The binder covers a patch of an HMA domain-containing protein from Ktedonobacteraceae, where a helix bearing glutamates lies alongside strands and loops.

Target sequence: MQETTKLTLPKIGCQGCMNKVTNAITNLPGVEIVQTDVPAKAVVIRYAPEQVTLAQIEGELEKVKHIIGSAEPYTIQA

The binder is an antibody Fv with heavy (HC) and light (LC) chains: VH: EVQLVESGGGLVQPGGSLRLSCAASGFTFGNSRMNWVRQAPGKGLEWVANISQSGAFIYYVDSVRGRFTISRDNAKNSLYLQMNSLRAEDTAVYYCARAQYDKVGGGYELIAYWGQGTLVTVSS VL: DIQMTQSPSTLSASVGDRVTITCRASQSIDDDLAWYQQKPRKAPKLLIYKASSLHSGVPSRFSGSGSGTEFTLTISSLQPDDFATYYCQQDDPLRYTFGGGTKVEIK

The two are predicted to dock like this:
């Protein structure tokens, strides 16, 4: 079952930072970037929790010196 | 409303151990990074430890590294601090604190929610 | 680690006075600075975040300014409720550092 989650990333300052974040997250197989919003410092991802854990996402972000400020369920228009 | 309630403080001899607990309610606990902050009697505030949402990433102030262990149980909405090899300098009120992300002002982490604290006294 | 130095450590003032507290960071922290108020036997209360933004419910007599390494908290007209200890904090999401505190006392 896939979940859609909004990650807020307090260290994002520009599109370059967002590109590093999205590249790092997509190193995890099965993670989809749904949308990004640099002014809001947010990325919305879709993934299956049984295949990819929040801890693994945290780990990829830590490798590029970013952290999750908050992780919230996100509902997009079906 | 957000509530954080610490417990487990007390009197302990140097070299002893204590485990502090913090019960959280009024928010989705697993969505927030959590902190312990302490204040020695008559002294200022000192950040002690931080733990990520999943519990996988943990940071300590140097003075407690190797002696204190922060952990969380998201199913029980609980934060913990295991304190080993306690020293007189660890005597303080220990606060559980929630990092609050401010979405409007640029996405920075805020420590806006604090418990009332639990006192740990390390004395012979 | 970033060191935060507050001055003065103690300040005596009267109701109605303008009070200014200074905080200096050992290296640039841009505007990632918060101010807290703490009364005896109580948890700290957030006043200012992002150097100059008032937290919800904080009276407008409180203001913050500065960026880089030098920051100030100003109370434009001191009230009886404002006698407390004030702390600055650099707001690095992984490693927070507090200043040593400034106790504001009644003259």
């Amino acid at each position: 079952m896939q979940e859609t989650t909004k990650l807020t990333l307090p260290k994002i300052g520009c599109q370059g930072c967002m590109n590093k974040v999205t590249n790092a997250i997509t190193n995890l197989p099965g993670v989809e970037i749904v949308q990004t919003d640099v002014p809001a410092k947010a990325v919305v991802i879709r993934y299956a929790p049984e295949q990819v854990t929040l801890a693994q996402i945290e780990g990829e972000l830590e490798k590029v010196k970013h952290i999750i400020g908050s992780a919230e369920p996100y509902t997009i228009q079906a | 409303e957000v509530q954080l309630v610490e417990s487990g403080g007390g009197l302990v001899q140097p070299g002893g151990s204590l485990r502090l607990s913090c019960a959280a309610s009024g928010f989705t606990f697993g969505n927030s990074r959590m902190n312990w902050v302490r204040q020695a009697p008559g002294k200022g505030l000192e950040w002690v430890a931080n733990i990520s949402q999943s519990g996988a990433f943990i940071y300590y102030v140097d003075s407690v590294r190797g002696r204190f262990t922060i952990s969380r149980d998201n199913a029980k909405n609980s934060l913990y601090l295991q304190m080993n090899s306690l020293r007189a300098e660890d005597t303080a009120v220990y606060y559980c604190a929630r990092a609050q992300y401010d979405k409007v002002g640029g996405g920075y982490e805020l420590i806006a929610y604090w418990g009332q604290g639990t006192l740990v006294t390390v004395s012979s | 680690d970033i060191q935060m130095t507050q001055s003065p450590s103690t300040l005596s003032a009267s109701v109605g006075d303008r009070v200014t507290i200074t905080c200096r960071a050992s290296q640039s922290i841009d505007d990632d600075l918060a101010w807290y108020q703490q009364k005896p036997r109580k948890a700290p209360k957030l006043l200012i975040y992002k150097a100059s933004s008032l937290h919800s419910g904080v009276p407008s007599r409180f203001s913050g300014s500065g960026s880089g390494t030098e920051f100030t908290l100003t109370i434009s007209s001191l009230q009886p409720d404002d006698f407390a200890t004030y702390y600055c904090q650099q707001d690095d999401p992984l490693r927070y550092t507090f200043g040593g505190g400034t106790k504001v006392e009644i003259k």

Numbering is sequential along each chain, and residues without HC or LC belong to the target. All structures and binding changes here are computed predictions, not measurements. Each mutant builds on the best design so far, and only improvements are kept.

## Mutant 1

HC Tyr101 rests against the target's Thr8, Pro10 and Gly69. True or false: changing HC tyrosine 101 to phenylalanine weakens binding?

True, predicted binding is weaker. The ring keeps Thr8 and Pro10 but trades Gly69 for Lys41, while HC Ser54 gains Leu54. These contacts do not clearly explain the loss.

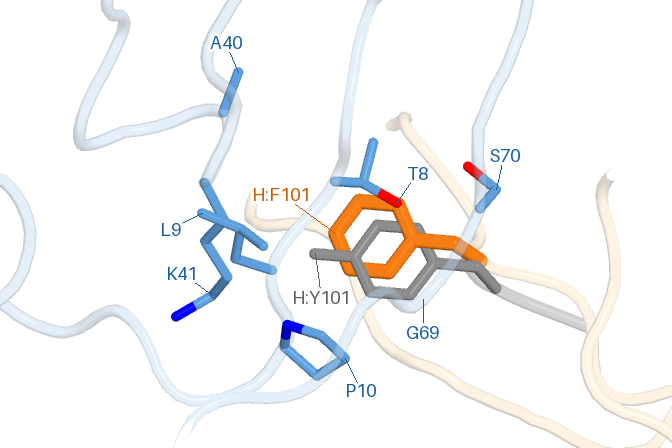
HC tyrosine 101 (gray) to phenylalanine (orange), with target residues including Thr8, Pro10 and Gly69 in blue. The close-ups each come from a single predicted structure, whose polar contacts are dashed; only those that persist from model to model count as bonds in the text.

## Mutant 2

HC Phe57 lies along Glu58, Gly59 and Glu62 of the helix. Does changing HC phenylalanine 57 to tyrosine improve affinity?

No, predicted affinity drops. The complex cannot be modelled reliably, so a poor fit for the added hydroxyl is only a guess.

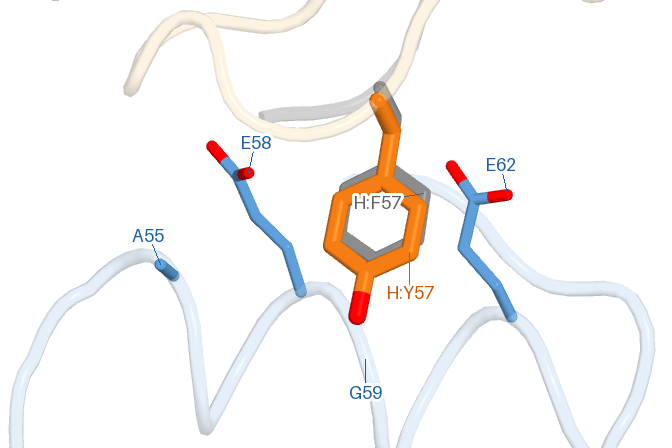
HC phenylalanine 57 to tyrosine, beside Glu58, Gly59 and Glu62.

## Mutant 3

This mutant combines HC tyrosine 101 to proline, HC glycine 107 to asparagine, HC tyrosine 108 to tryptophan and LC leucine 94 to methionine. HC Tyr101 covers Thr8, Pro10 and Gly69; HC Gly107 grazes Lys41; HC Tyr108 grazes Pro10 and Lys41; LC Leu94 meets Ile67. Could these mutations weaken the interaction?

Yes, they are expected to. The binder's placement becomes uncertain, and no single mutation can be blamed.

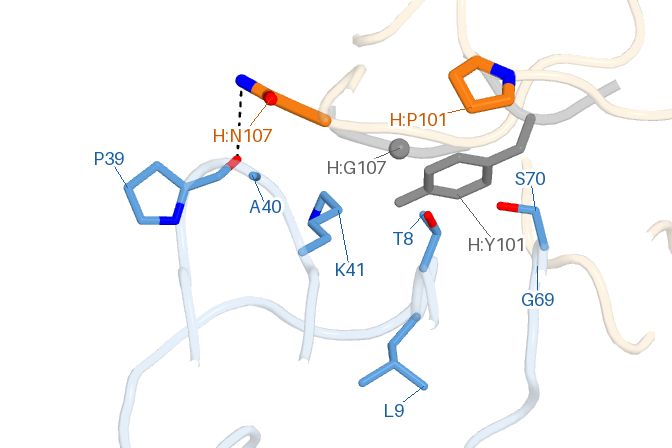
HC tyrosine 101 to proline and HC glycine 107 to asparagine, near Thr8 and Lys41.

## Mutant 4

HC Phe57 covers Glu58, Gly59 and Glu62. Will the target be bound less tightly after changing HC phenylalanine 57 to tryptophan?

Yes, less tightly in the prediction, with no dependable structure. Since tyrosine also loses, this helix surface may prefer a smaller, wholly nonpolar ring.

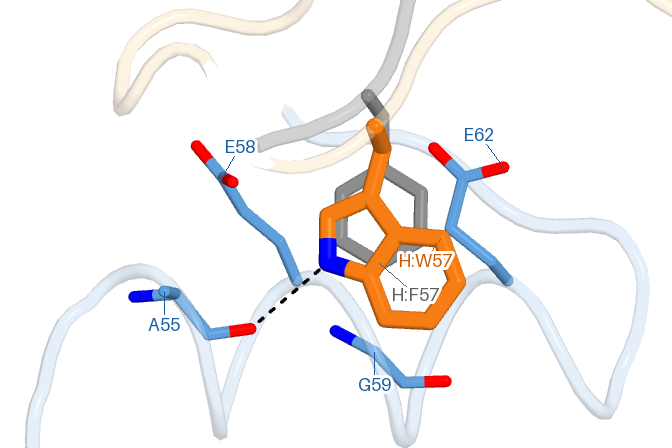
HC phenylalanine 57 to tryptophan, beside Glu58, Gly59 and Glu62.

## Mutant 5

HC Ser54 touches Ala55 and hydrogen-bonds to Glu58 through both backbone and hydroxyl. Would changing HC serine 54 to threonine be a step backward?

Yes, predicted binding worsens greatly, and the pose is uncertain. Threonine keeps a hydroxyl, but its extra methyl may crowd the helix.

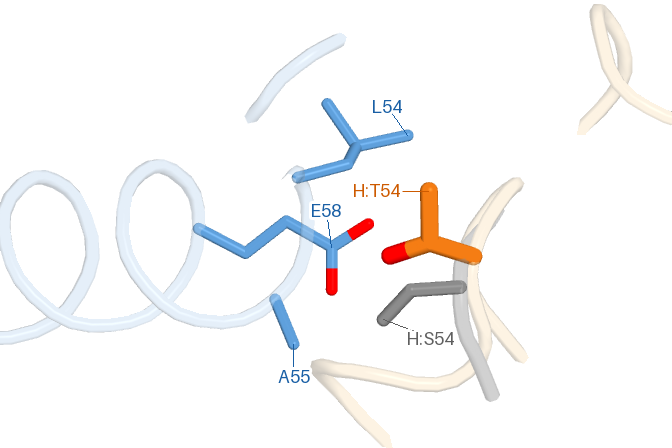
HC serine 54 to threonine, overlaid on the earlier pose near Ala55 and Glu58.

## Mutant 6

HC Asn31 touches Ala71 and hydrogen-bonds to its backbone. True or false: changing HC asparagine 31 to serine weakens binding?

False, predicted binding strengthens, and the mutation is kept. HC Ser31 bonds backbone to backbone with Ala71 and touches Glu72, while HC Ser54 gains Leu54. The shorter side chain may let the main chains approach more closely.

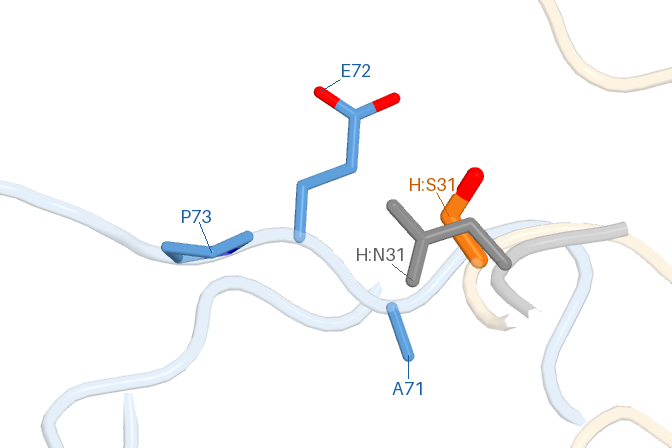
HC asparagine 31 to serine, beside Ala71 and Glu72.

## Mutant 7

With HC Ser31 in place, HC Tyr101 still meets Thr8, Pro10 and Gly69. Does changing HC tyrosine 101 to phenylalanine now improve affinity?

No, computed affinity drops. The ring keeps those partners and adds Lys41, so lost contact with Gly69 cannot explain both setbacks.

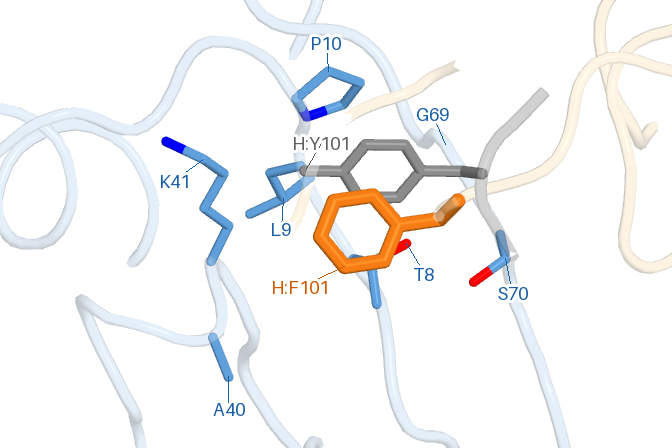
HC tyrosine 101 to phenylalanine, near Thr8, Pro10, Lys41 and Gly69.

## Mutant 8

HC Gln53 touches Ile68 and hydrogen-bonds to its backbone, while its own backbone bonds to Glu58. Could changing HC glutamine 53 to leucine weaken the interaction?

Unlikely; it is predicted to strengthen it, and is carried forward. Leucine keeps the Glu58 bond and nestles among Leu54, Ile68, Ser70 and Ala71, apparently suiting this largely nonpolar hollow. HC Arg33 now bonds to the Ile68 backbone and touches Gly69, while HC Ser54 loses Leu54.

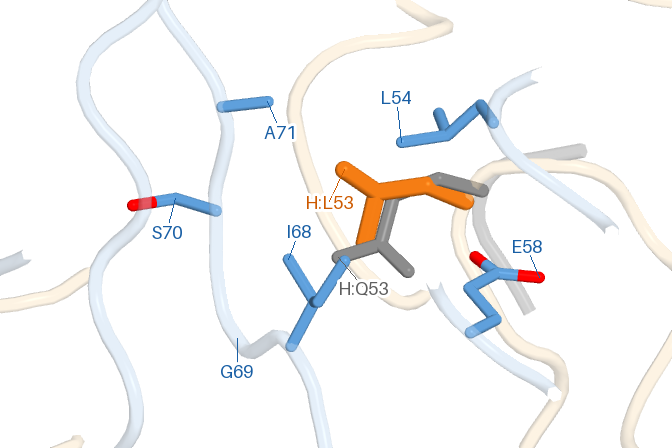
HC glutamine 53 to leucine, among Leu54, Ile68, Ser70 and Ala71.

## Mutant 9

The mutations are HC serine 31 to tryptophan, HC leucine 53 to arginine, HC serine 54 to arginine and HC glycine 106 to tryptophan. The old residues respectively bond to Ala71, fill the hollow, bond to Glu58 and brush Pro39 through Lys41. Will the target be bound less tightly?

Yes, far less tightly by prediction. No reliable pose emerges; bulky replacements at closely fitted sites are a plausible cause.

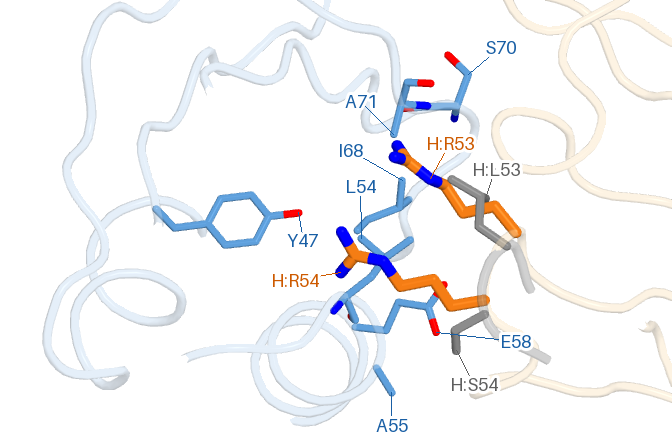
HC leucine 53 to arginine and HC serine 54 to arginine, overlaid on the earlier pose near Leu54 and Glu58.

## Mutant 10

HC Glu109 has no consistent target partner. Would changing HC glutamate 109 to leucine be a step backward?

No, predicted binding more or less stands still, and the mutation is not kept. Leucine reaches Pro10 and Gly69, but HC Tyr101 leaves them and hydrogen-bonds to the Ala40 backbone, so gains and losses may cancel.

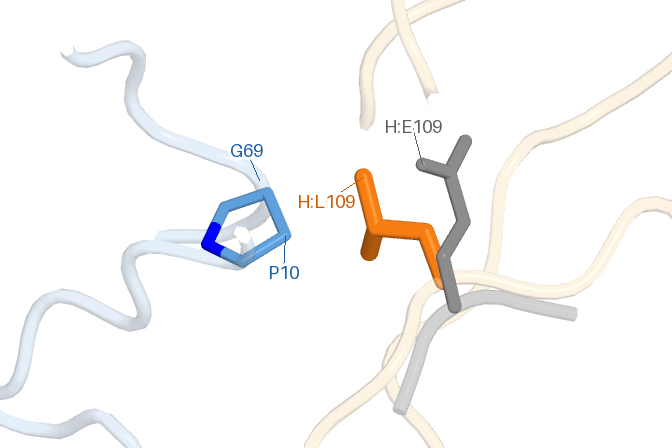
HC glutamate 109 to leucine, beside Pro10 and Gly69.

## Mutant 11

HC Ser52 hydrogen-bonds to Glu58. True or false: changing HC serine 52 to leucine weakens binding?

True, modelled binding is much weaker. Leucine presses against Glu58 and Ile67, and HC Arg33 loses its bond to Ile68. Covering a carboxylate while removing a hydrogen-bond donor is probably costly.

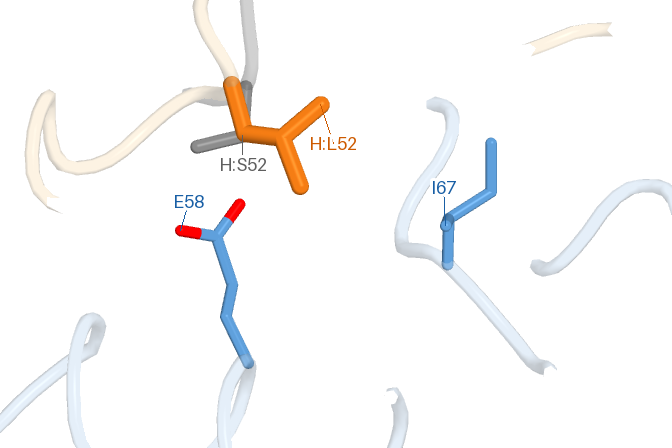
HC serine 52 to leucine, beside Glu58 and Ile67.

## Mutant 12

This mutant changes HC serine 32 to asparagine, HC leucine 53 to glycine, HC glycine 106 to asparagine and HC glycine 107 to glutamine. The serine skims Gly69, the leucine fills the hollow, and both glycines brush the area around Ala40. Does affinity improve?

No, predicted affinity falls sharply, without a trustworthy pose. Emptying the hollow may contribute, although that mutation is not tested alone.

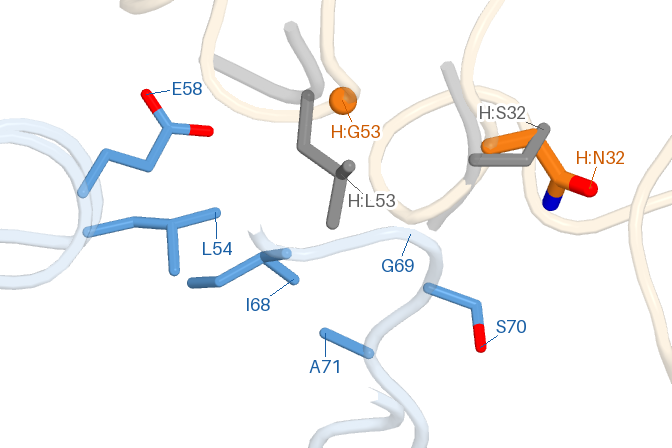
HC leucine 53 to glycine and HC serine 32 to asparagine, overlaid on the earlier pose near Ile68 and Gly69.

## Mutant 13

Here HC phenylalanine 57 to asparagine joins HC tyrosine 101 to phenylalanine, HC valine 104 to serine and HC glycine 106 to aspartate. The old rings cover the helix and the Pro10 patch, the valine has no regular partner, and the glycine skims Pro39 through Lys41. Could this weaken the interaction?

Yes, weaker binding is expected. HC Asn57 hydrogen-bonds to Glu62 but leaves Glu58 and Gly59, and HC Arg33 loses its Ile68 bond. These losses may outweigh the new contacts of HC Phe101 with Lys41, HC Ala56 with Ala55 and HC Glu109 with Pro10.

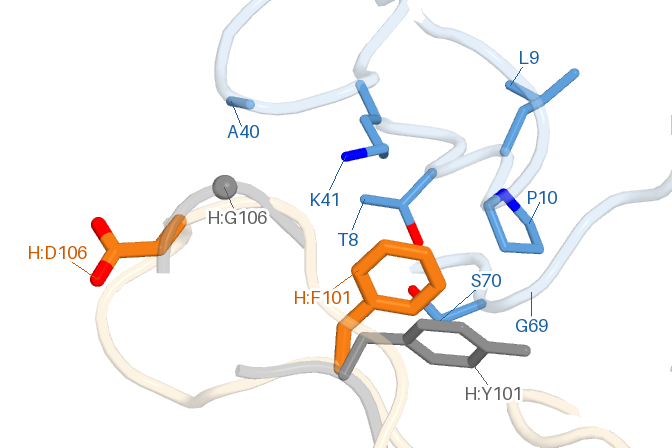
HC tyrosine 101 to phenylalanine and HC glycine 106 to aspartate, near Pro10, Ala40 and Lys41.

## Mutant 14

LC Pro93 sits against Pro10. Will the target be bound less tightly after changing LC proline 93 to aspartate?

Yes, far less tightly in the model. Aspartate makes no lasting contact, probably because a charged group is a poor partner for the nonpolar ring of Pro10.

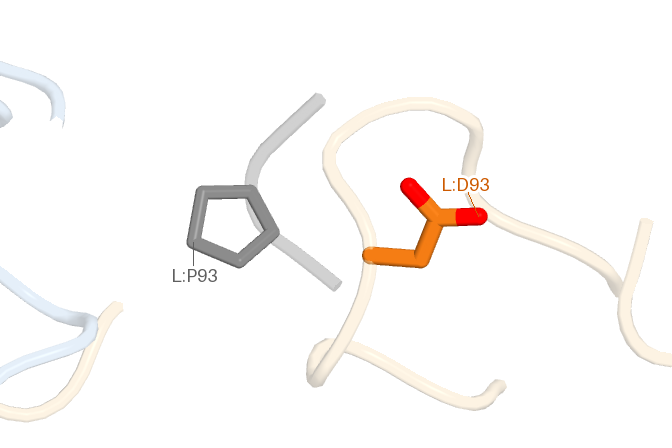
LC proline 93 to aspartate, with the old binder overlaid on the new pose.

## Mutant 15

HC Ser54 touches Ala55 and bonds to Glu58. Would changing HC serine 54 to arginine, by itself, be a step backward?

Yes, predicted binding worsens greatly, and the placement is unreliable. Arginine could in principle pair with glutamate, but this result and threonine's suggest too little room.

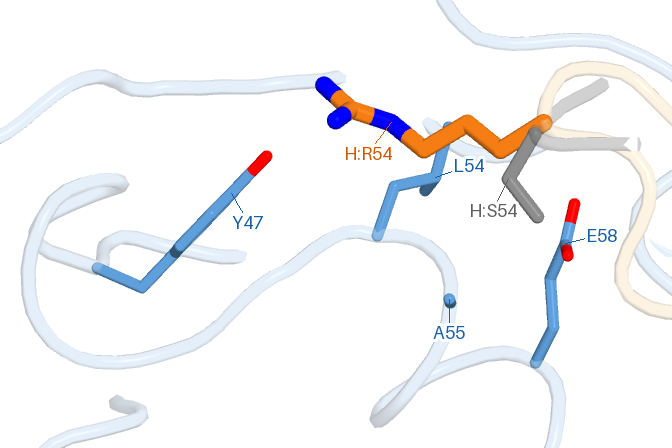
HC serine 54 to arginine, overlaid on the earlier pose near Ala55 and Glu58.

## Mutant 16

LC Asp32 makes no persistent target contact. True or false: changing LC aspartate 32 to glutamate weakens binding?

False; predicted binding barely shifts, and aspartate stays. Glutamate keeps the charge and likewise finds no partner, which probably explains the tie.

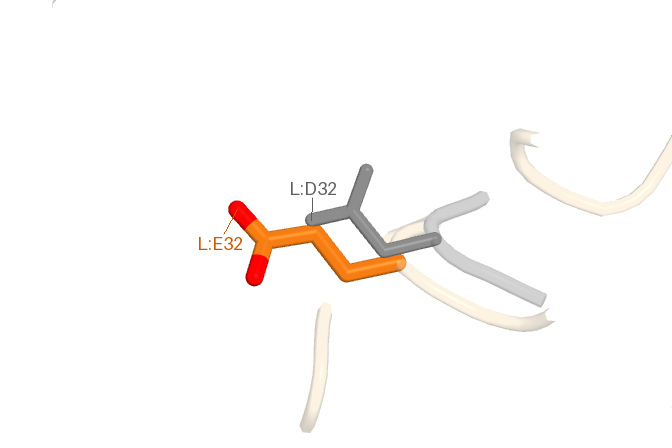
LC aspartate 32 to glutamate, with no target residue close enough to show.

## Mutant 17

The mutations are HC serine 32 to proline, HC leucine 53 to phenylalanine, HC lysine 103 to histidine and HC glycine 106 to alanine. The leucine fills the hollow, the lysine forms a salt bridge with Glu72, and the serine and glycine graze Gly69 and the Ala40 area. Does affinity improve?

No, computed affinity drops steeply. Without a credible pose, an overfilled hollow, a lost salt bridge and stiffened loops all remain possible causes.

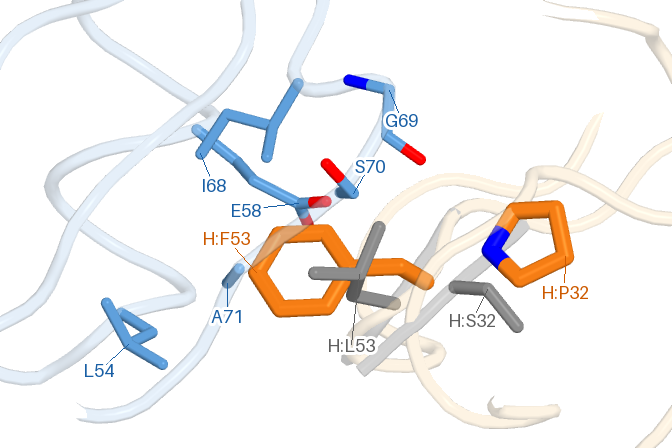
HC leucine 53 to phenylalanine and HC serine 32 to proline, near Leu54, Ile68 and Gly69.

## Mutant 18

This mutant combines HC isoleucine 58 to proline, HC tyrosine 101 to phenylalanine, HC valine 104 to leucine and HC glutamate 109 to leucine. Only the tyrosine has regular partners: Thr8, Pro10 and Gly69. Could these mutations weaken the interaction?

Unlikely; they are predicted to strengthen it, and all are kept. HC Phe101 meets Thr8, Pro10 and Lys41, while HC Leu109 covers Pro10 and Gly69. Neither helps alone, so they may complement each other around Pro10. HC Pro58 and HC Leu104 make no consistent contact but could contribute through loop shape.

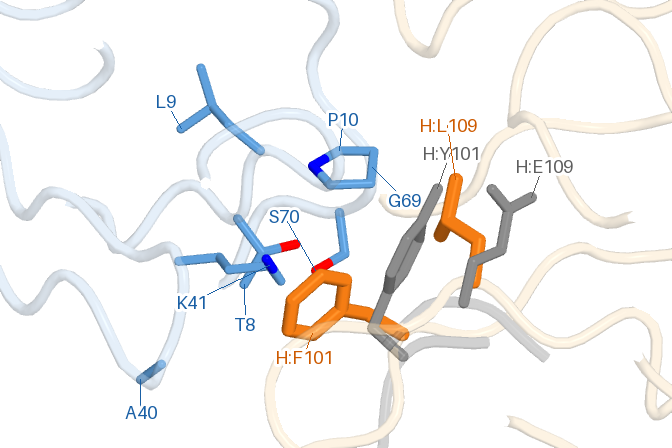
HC tyrosine 101 to phenylalanine and HC glutamate 109 to leucine, near Thr8, Pro10, Lys41 and Gly69.

## What the target favors

Mutant 18 is the best design overall, with a confidently modelled interface and far better predicted binding than the start. Its new residues are HC Ser31, HC Leu53, HC Pro58, HC Phe101, HC Leu104 and HC Leu109.

Final sequence: VH: EVQLVESGGGLVQPGGSLRLSCAASGFTFGSSRMNWVRQAPGKGLEWVANISLSGAFPYYVDSVRGRFTISRDNAKNSLYLQMNSLRAEDTAVYYCARAQFDKLGGGYLLIAYWGQGTLVTVSS VL: DIQMTQSPSTLSASVGDRVTITCRASQSIDDDLAWYQQKPRKAPKLLIYKASSLHSGVPSRFSGSGSGTEFTLTISSLQPDDFATYYCQQDDPLRYTFGGGTKVEIK

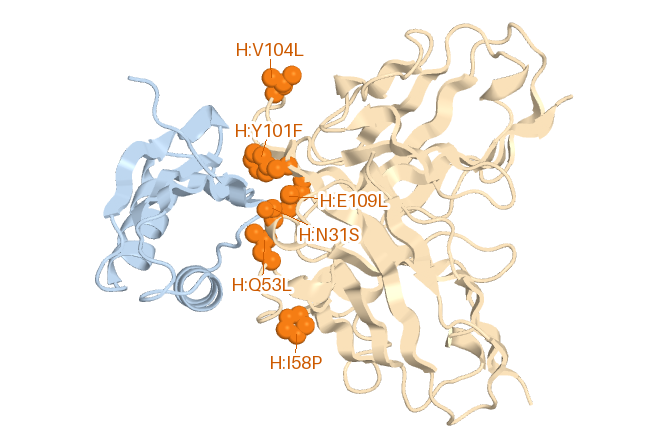
The final complex, with the target pale blue, the binder pale orange and the changed side chains as orange spheres.

At the helix, the predictions favor small hydrogen-bond donors, HC Ser52 and HC Ser54, around Glu58, with the plain ring of HC Phe57 alongside and HC Tyr59 bonding to Glu62. From Ile68 to Ala71, they favor nonpolar HC Leu53 in the hollow, with small HC Ser31 and HC Arg33 bonding to the target's backbone. Around Pro10 and Ile67, they favor nonpolar cover from LC Pro93, LC Leu94, HC Phe101 and HC Leu109, the last two only as part of the final combination.

The predictions argue against larger side chains at HC 52 or HC 54, tyrosine or tryptophan at HC 57, aspartate at LC 93, and phenylalanine at HC 101 as a lone mutation.